Editing a minibinder against a grass cyclin domain

The target is a cyclin N-terminal domain-containing protein from Poaceae.

Target sequence: MEMVEADAAAAASAWPGSSRRSHLLQFLLHASNRLDLRPIVKYSALSFFDGRFLPALPRKMGFYGARSGWAIRSWLIEPLRDSNLELFVLVAVWIASKIHEMRPLSVKSLKALSDRIIADQHFTCRDFADAELVFMEVKPLG

Starting binder: SKKIKEMKKELLKYIKNGGSKEELFELYAKFFGNFDEFEDLSDEDKKEAYSLQRIFLIIVFSN

Here is the predicted structure of the unmutated complex.
Amino acid sequence: MEMVEADAAAAASAWPGSSRRSHLLQFLLHASNRLDLRPIVKYSALSFFDGRFLPALPRKMGFYGARSGWAIRSWLIEPLRDSNLELFVLVAVWIASKIHEMRPLSVKSLKALSDRIIADQHFTCRDFADAELVFMEVKPLG
Amino acid sequence: SKKIKEMKKELLKYIKNGGSKEELFELYAKFFGNFDEFEDLSDEDKKEAYSLQRIFLIIVFSN
Repeated sequence: MEMVEADAAAAASAWPGSSRRSHLLQFLLHASNRLDLRPIVKYSALSFFDGRFLPALPRKMGFYGARSGWAIRSWLIEPLRDSNLELFVLVAVWIASKIHEMRPLSVKSLKALSDRIIADQHFTCRDFADAELVFMEVKPLG
Repeated sequence: SKKIKEMKKELLKYIKNGGSKEELFELYAKFFGNFDEFEDLSDEDKKEAYSLQRIFLIIVFSN
């Protein structure tokens, strides 16, 4: 009985609306607090990540990674690890700052934060730049 | 500033011609894909580069 219910709970917590998504949204709020983000930057980043990037990602992973020289960046989305998703949360914040602030967050400050709050992986400034390009190309239909 | 003038020309050309999203991403990667390219610019040139970058991003995220 418990094993069947656990299996159903695991299936119900799959992509999207999963514990994975909940973790990433909490990670965004944590990063937002660490960076003391203005509400417009925080909510814009949330909209970009949760409203645009995350919903489109499962349908687009192999397709976007294979075209236009993006193959060398495919490691960011294949395999799709929790640390890579955390990187994309910080990229959403970075893009939001570029849109809404006179002086955007620097990639060096984001890399420094990532070294402190992403547990299993150290990303380079180059990785942030590559992830930004991947983030921009992933777009939901209509 | 030579790079910034080129950015302006290419962005205006893109807007005028109504280019594809793939073309827009290629231009963004060309001008903004190197994270350290703007570090040696004057404060004035940095502000202009950031303004151009903002326009690219607004087009991408606003449709």

All structures and binding outcomes here are computed by a model, not measured.

What happens on changing the binder's phenylalanine 25 to histidine and leucine 57 to tyrosine? Phe25 rests on the target's Met136 and Glu137, and Leu57 on its Ile95, Lys98, Ile99 and Met136.

Prediction: Computed binding goes down, so the starting design remains the baseline. His25 hydrogen-bonds to the target backbone and Tyr57 to target Lys98 and Glu132, but the binder shifts and its Tyr28 loses a bond to Lys98. The new bonds may come at the expense of the original fit.

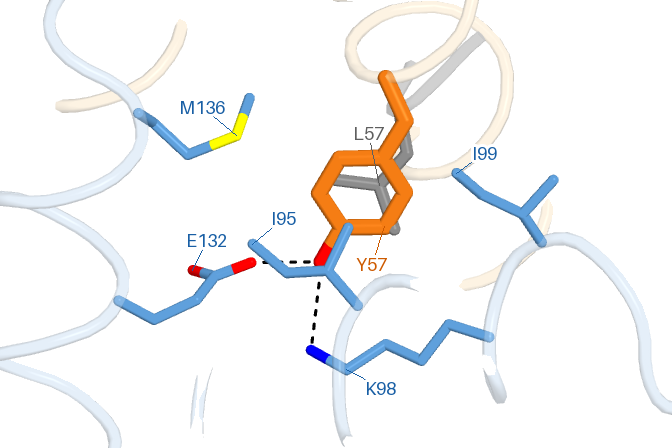
Leucine 57 to tyrosine beside target Lys98 and Glu132, with the old side chain gray, the new one orange and target residues blue. Only one of the repeated predictions is pictured each time, with dashes for its possible hydrogen bonds; some don't hold up in repeat predictions, and the text doesn't count them.

How about lysine 21 to aspartate with tyrosine 28 to phenylalanine? Lys21 lies against the target's like-charged Lys139. Tyr28 hydrogen-bonds to target Lys98 and Glu132 and leans on Leu133 and Met136.

Prediction: The mutant is inferior by the score. Asp21 touches target Val138, while Phe28 keeps the ring's packing but loses the hydrogen bonds. The missing hydroxyl probably outweighs any relief from charge repulsion.

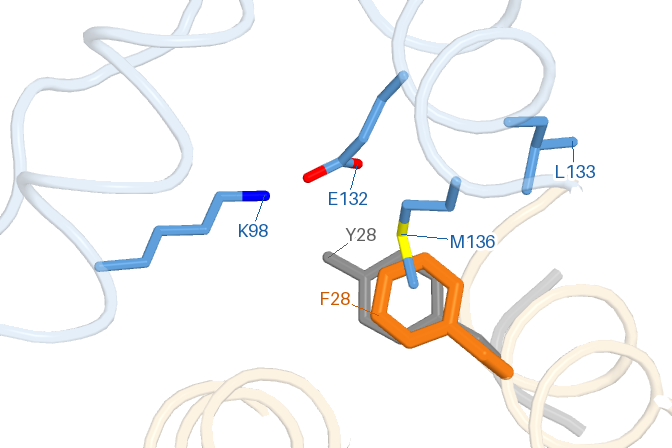
Tyrosine 28 to phenylalanine, with target Lys98, Glu132, Leu133 and Met136.

What follows from phenylalanine 35 to proline and glutamate 39 to aspartate, in the binder's third helix? Phe35 contacts target Val107, Cys125 and Arg126, and Glu39 forms a salt bridge with target Lys108.

Prediction: Computed binding goes up, and both edits enter the baseline. Pro35 sits against target Trp94, Val107 and Ala129, and Asp39 keeps the salt bridge. The compact proline ring may suit this nonpolar patch, though either edit could be responsible.

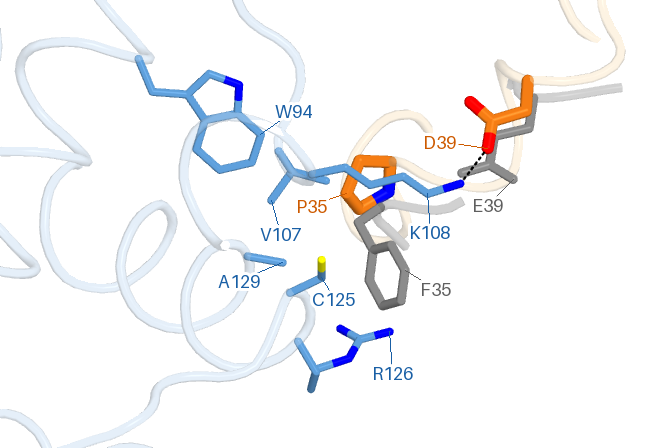
Phenylalanine 35 to proline and glutamate 39 to aspartate, with target Trp94, Val107, Lys108 and Ala129.

What do glutamate 6 to lysine and glutamine 53 to arginine do? Glu6, in the first helix, has no lasting target contact, while Gln53, in the fourth, touches target Lys98.

Prediction: Modelled affinity falls sharply. Arg53 still touches Lys98, placing positive charges side by side. Repulsion is a likely cause, although Lys6, still off the interface, could contribute.

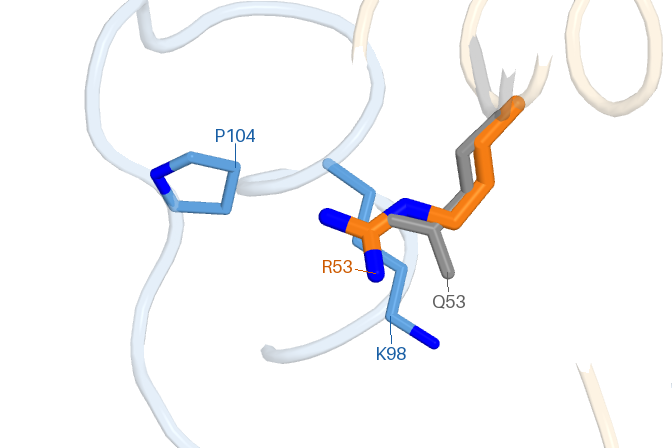
Glutamine 53 to arginine, with target Lys98 and Pro104.

What if the edits are tyrosine 50 to arginine and arginine 54 to tryptophan? Tyr50 lies on target Pro104. Arg54 rests on target Ile99 and hydrogen-bonds to the backbone of Ile99 and Glu101.

Prediction: Computed binding goes far down. Arg50 gains bonds to the backbone of target Lys98 and Glu101, while Trp54 holds only Ile99. Moving the charge along the helix and putting a bulky ring in its place may suit neither site.

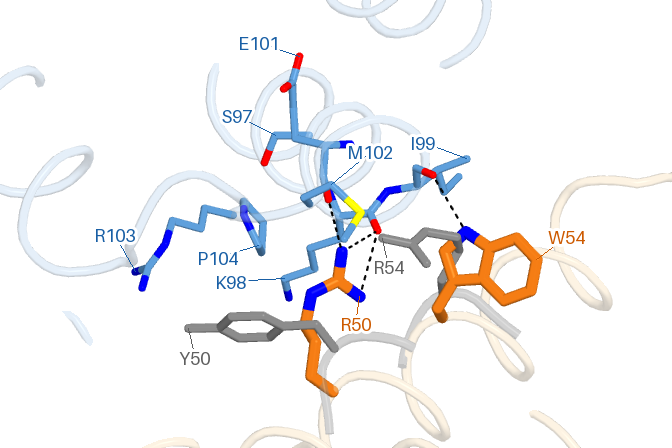
Tyrosine 50 to arginine and arginine 54 to tryptophan, with target Lys98, Ile99, Glu101 and Pro104.

And aspartate 36 to glutamate with arginine 54 to lysine? Asp36 only grazes target Lys108, whereas Arg54 bonds to the target backbone at Ile99 and Glu101.

Prediction: Expected binding is essentially unchanged, and the baseline stays. Glu36 remains peripheral, and Lys54 touches target Ile99 without the hydrogen bonds. A long, positive side chain may matter more here than those particular bonds.

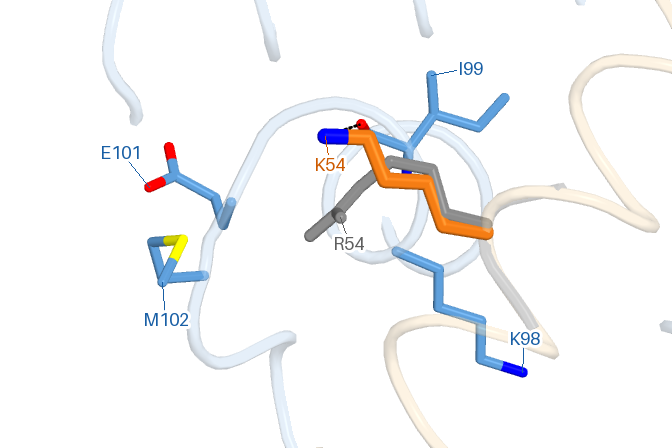
Arginine 54 to lysine, with target Lys98, Ile99 and Glu101.

How does a mutant with arginine 54 to tyrosine and leucine 57 to glutamate fare? Both old side chains touch target Ile99, and Leu57 also meets the target's Ile95, Lys98 and Met136.

Prediction: It is far inferior by the score. The model cannot place the binder reliably, so its new contacts are unknown. Burying a charge among largely nonpolar neighbours is a plausible cost, as is losing the arginine.

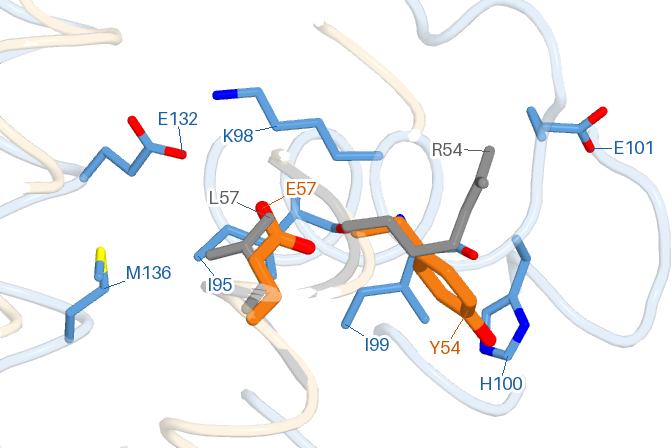
Leucine 57 to glutamate and arginine 54 to tyrosine, overlaid on the baseline pose near target Ile95, Ile99 and Met136.

What comes of glutamate 22 to aspartate and phenylalanine 61 to valine? Glu22 touches target Arg67. Phe61, near the binder's end, nestles among target Phe48, Arg52, Ile95, Phe135 and Met136.

Prediction: There is a steep fall in predicted affinity. Asp22 has no stable partner. Val61 reaches target Phe48 and Ile99 and makes a backbone hydrogen bond with Arg52, but loses Ile95, Phe135 and Met136. Valine is probably too small for this pocket.

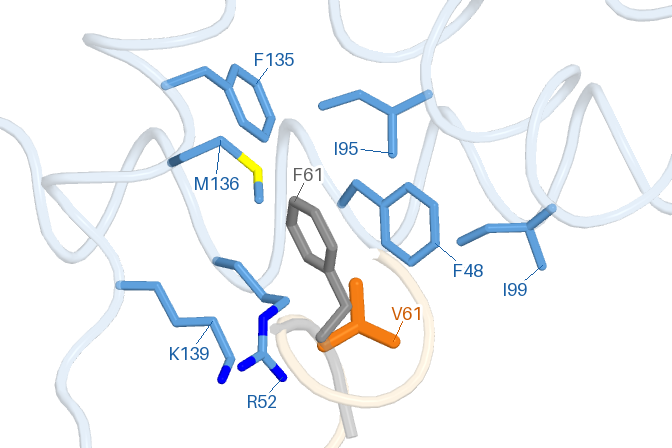
Phenylalanine 61 to valine, with target Phe48, Arg52, Phe135 and Met136.

What about tyrosine 50 to asparagine with phenylalanine 61 to isoleucine? Tyr50 covers target Pro104, and Phe61 spans the pocket from target Phe48 to Met136.

Prediction: Modelled binding is greatly reduced. Asn50 still meets Pro104, but Ile61 reaches only target Phe48 and Arg52. Together with the valine mutant, this suggests that a branched side chain cannot replace the ring, though neither edit is tested alone.

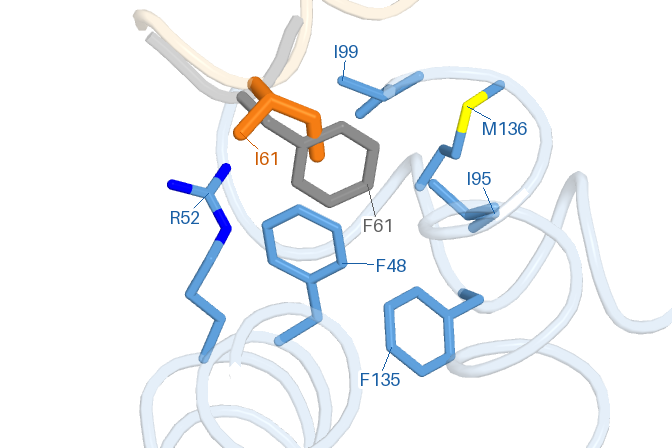
Phenylalanine 61 to isoleucine, with target Phe48, Arg52, Ile95 and Met136.

Where do tyrosine 28 to glutamine and proline 35 to tryptophan lead? Tyr28 bonds to target Lys98 and Glu132, while Pro35 contacts target Trp94, Val107 and Ala129.

Prediction: Computed binding goes down a long way. The binder shifts, Gln28 retains only target Met136, and Trp35 lacks the contact with target Trp94. Losing tyrosine's ring and bonds, adding bulk at position 35, or both may unseat it.

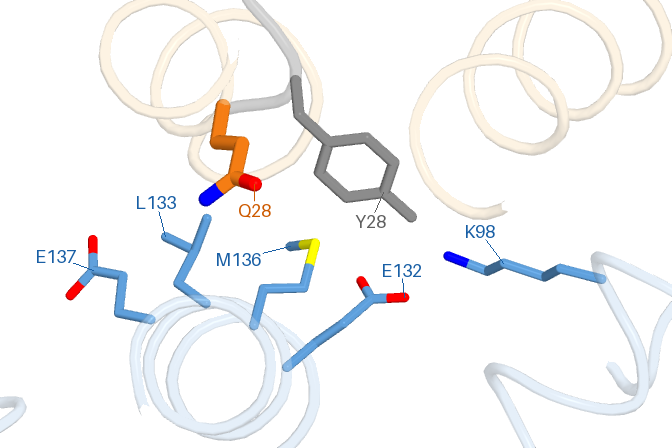
Tyrosine 28 to glutamine, with target Lys98, Glu132 and Met136.

What is the effect of phenylalanine 38 to leucine and valine 60 to isoleucine? Phe38 makes no consistent target contact, and Val60 touches target Met136.

Prediction: Expected affinity rises, and this mutant becomes the baseline. Ile60 stays on Met136, Leu38 stays off the interface, and binder Phe25 gains target Leu133. Isoleucine may fill the space more snugly, or Leu38 may adjust the binder's own packing; the contacts do not settle which.

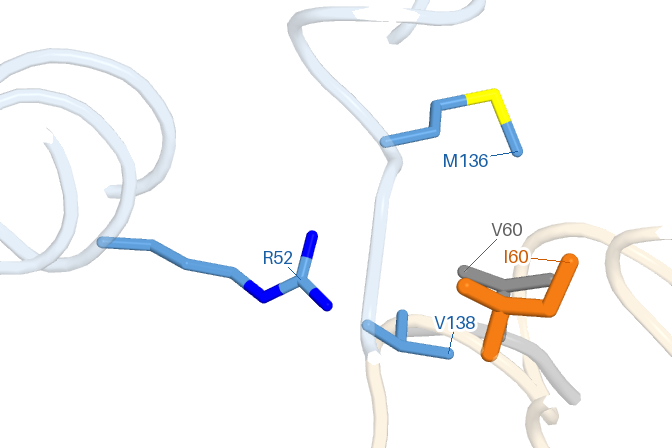
Valine 60 to isoleucine, with target Arg52, Met136 and Val138.

How do phenylalanine 25 to leucine and phenylalanine 61 to tyrosine compare with this baseline? Phe25 now contacts target Trp70, Leu133, Met136 and Glu137, and Phe61 occupies its pocket beside target Phe48.

Prediction: The two designs are about level by the score, and neither edit is kept. Leu25 holds target Met136 and Glu137, and Tyr61 holds target Phe48, Arg52 and Met136. Despite some lost contacts, a nonpolar residue at 25 and a ring at 61 seem sufficient.

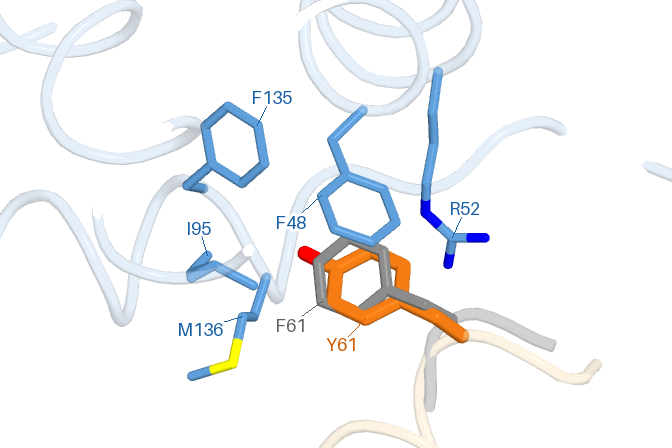
Phenylalanine 61 to tyrosine, with target Phe48, Arg52 and Met136.

What happens with alanine 29 to glutamine and leucine 57 to glutamate? Ala29 sits against target Leu133, and Leu57 against the patch around target Ile95 and Ile99.

Prediction: Modelled affinity falls heavily, and no dependable bound arrangement emerges. Both mutants carrying Glu57 end this way, which points to the charge on a nonpolar patch, although Gln29 might also crowd the target.

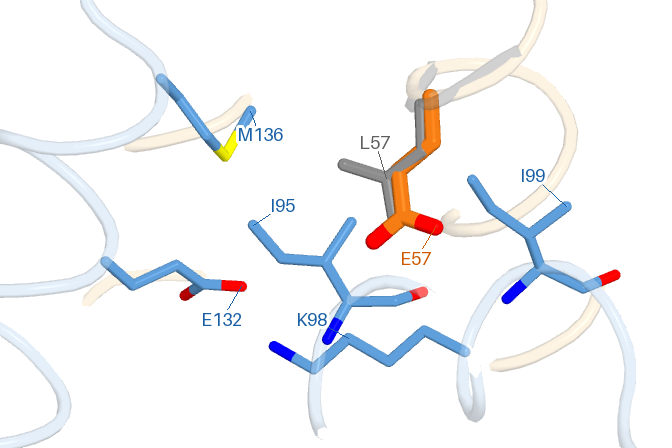
Leucine 57 to glutamate, overlaid on the baseline pose near target Ile95, Lys98 and Ile99.

What of arginine 54 to valine and isoleucine 60 to phenylalanine? Arg54 reaches the backbone of target Ile99 and Glu101, and Ile60 rests on target Met136.

Prediction: Expected binding is reduced. Phe60 adds target Tyr64, but Val54 merely brushes target Lys98. The binder shifts, its Pro35 leaving target Trp94 and its Tyr50 leaving target Pro104. Valine probably lacks the reach and charge that arginine and lysine supply.

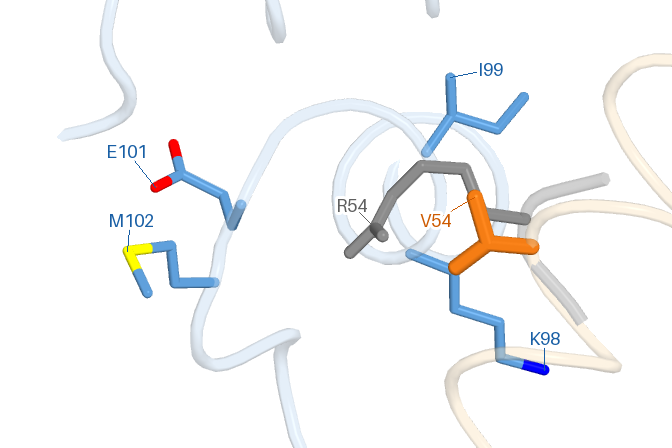
Arginine 54 to valine, with target Lys98, Ile99 and Glu101.

What results from phenylalanine 25 to isoleucine and lysine 47 to methionine? Phe25 touches target Trp70, Leu133, Met136 and Glu137, while Lys47 has no regular partner on the target.

Prediction: Computed binding goes up, and both edits join the baseline. Ile25 meets target Tyr64, Met136 and Glu137, and the binder's Lys21 and Glu22 also settle against Tyr64. Met47 lies along target Met102 and Arg103. New packing on either target loop could explain the gain.

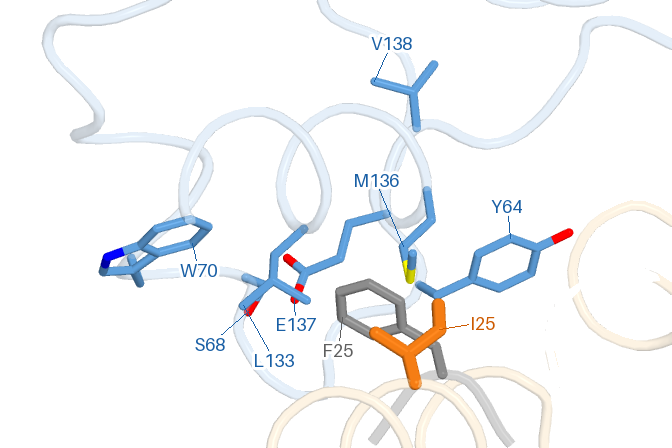
Phenylalanine 25 to isoleucine, with target Tyr64, Trp70, Met136 and Glu137.

How about glutamate 22 to serine and alanine 29 to valine? Glu22 contacts target Tyr64 and Gly65, and Ala29 contacts target Leu133.

Prediction: Modelled binding is about the same, so the baseline stands. Ser22 lets go of the loop, and Val29 keeps Leu133 while binder Tyr28 loses it. The contact at 22 appears dispensable, and 29 seems to tolerate a slightly larger nonpolar group.

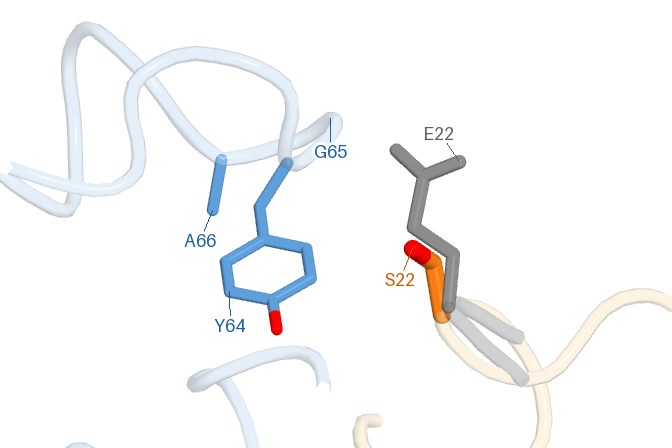
Glutamate 22 to serine, with target Tyr64, Gly65 and Ala66.

The best design carries Ile25, Pro35, Leu38, Asp39, Met47 and Ile60. Its interface is confidently modelled, and its predicted binding is greatly improved over the start.

Final binder: SKKIKEMKKELLKYIKNGGSKEELIELYAKFFGNPDELDDLSDEDKMEAYSLQRIFLIIIFSN

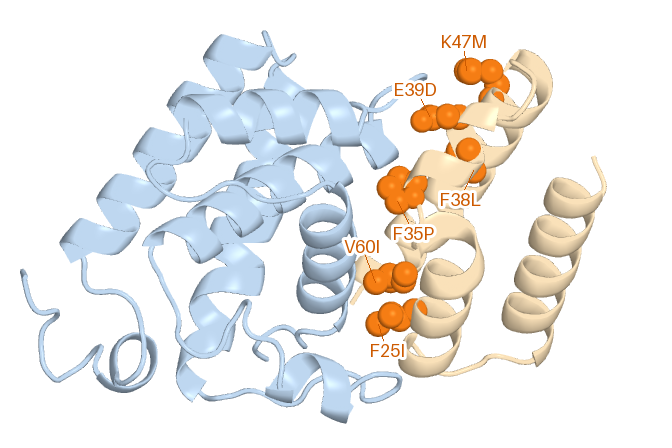
The final complex, with the target pale blue, the binder pale orange and the changed side chains as orange spheres.

The predictions favor a binder whose second and fourth helices cover the target's Ile95, Ile99, Leu133 and Met136. On the binder, that means an aromatic ring at 61, leucine at 57, tyrosine at 28 to bond with target Lys98 and Glu132, and a long, positive side chain at 54, with Tyr50 retained over target Pro104. Around this core they favor isoleucine at 25 and 60, methionine at 47, proline at 35, a small nonpolar residue at 29 and an acid at 39 facing target Lys108. They disfavor glutamate at 57, arginine at 53, branched replacements at 61, rings or valine at 54, and loss of the tyrosine at 28. Because the edits come in pairs, each preference for a single position remains an inference.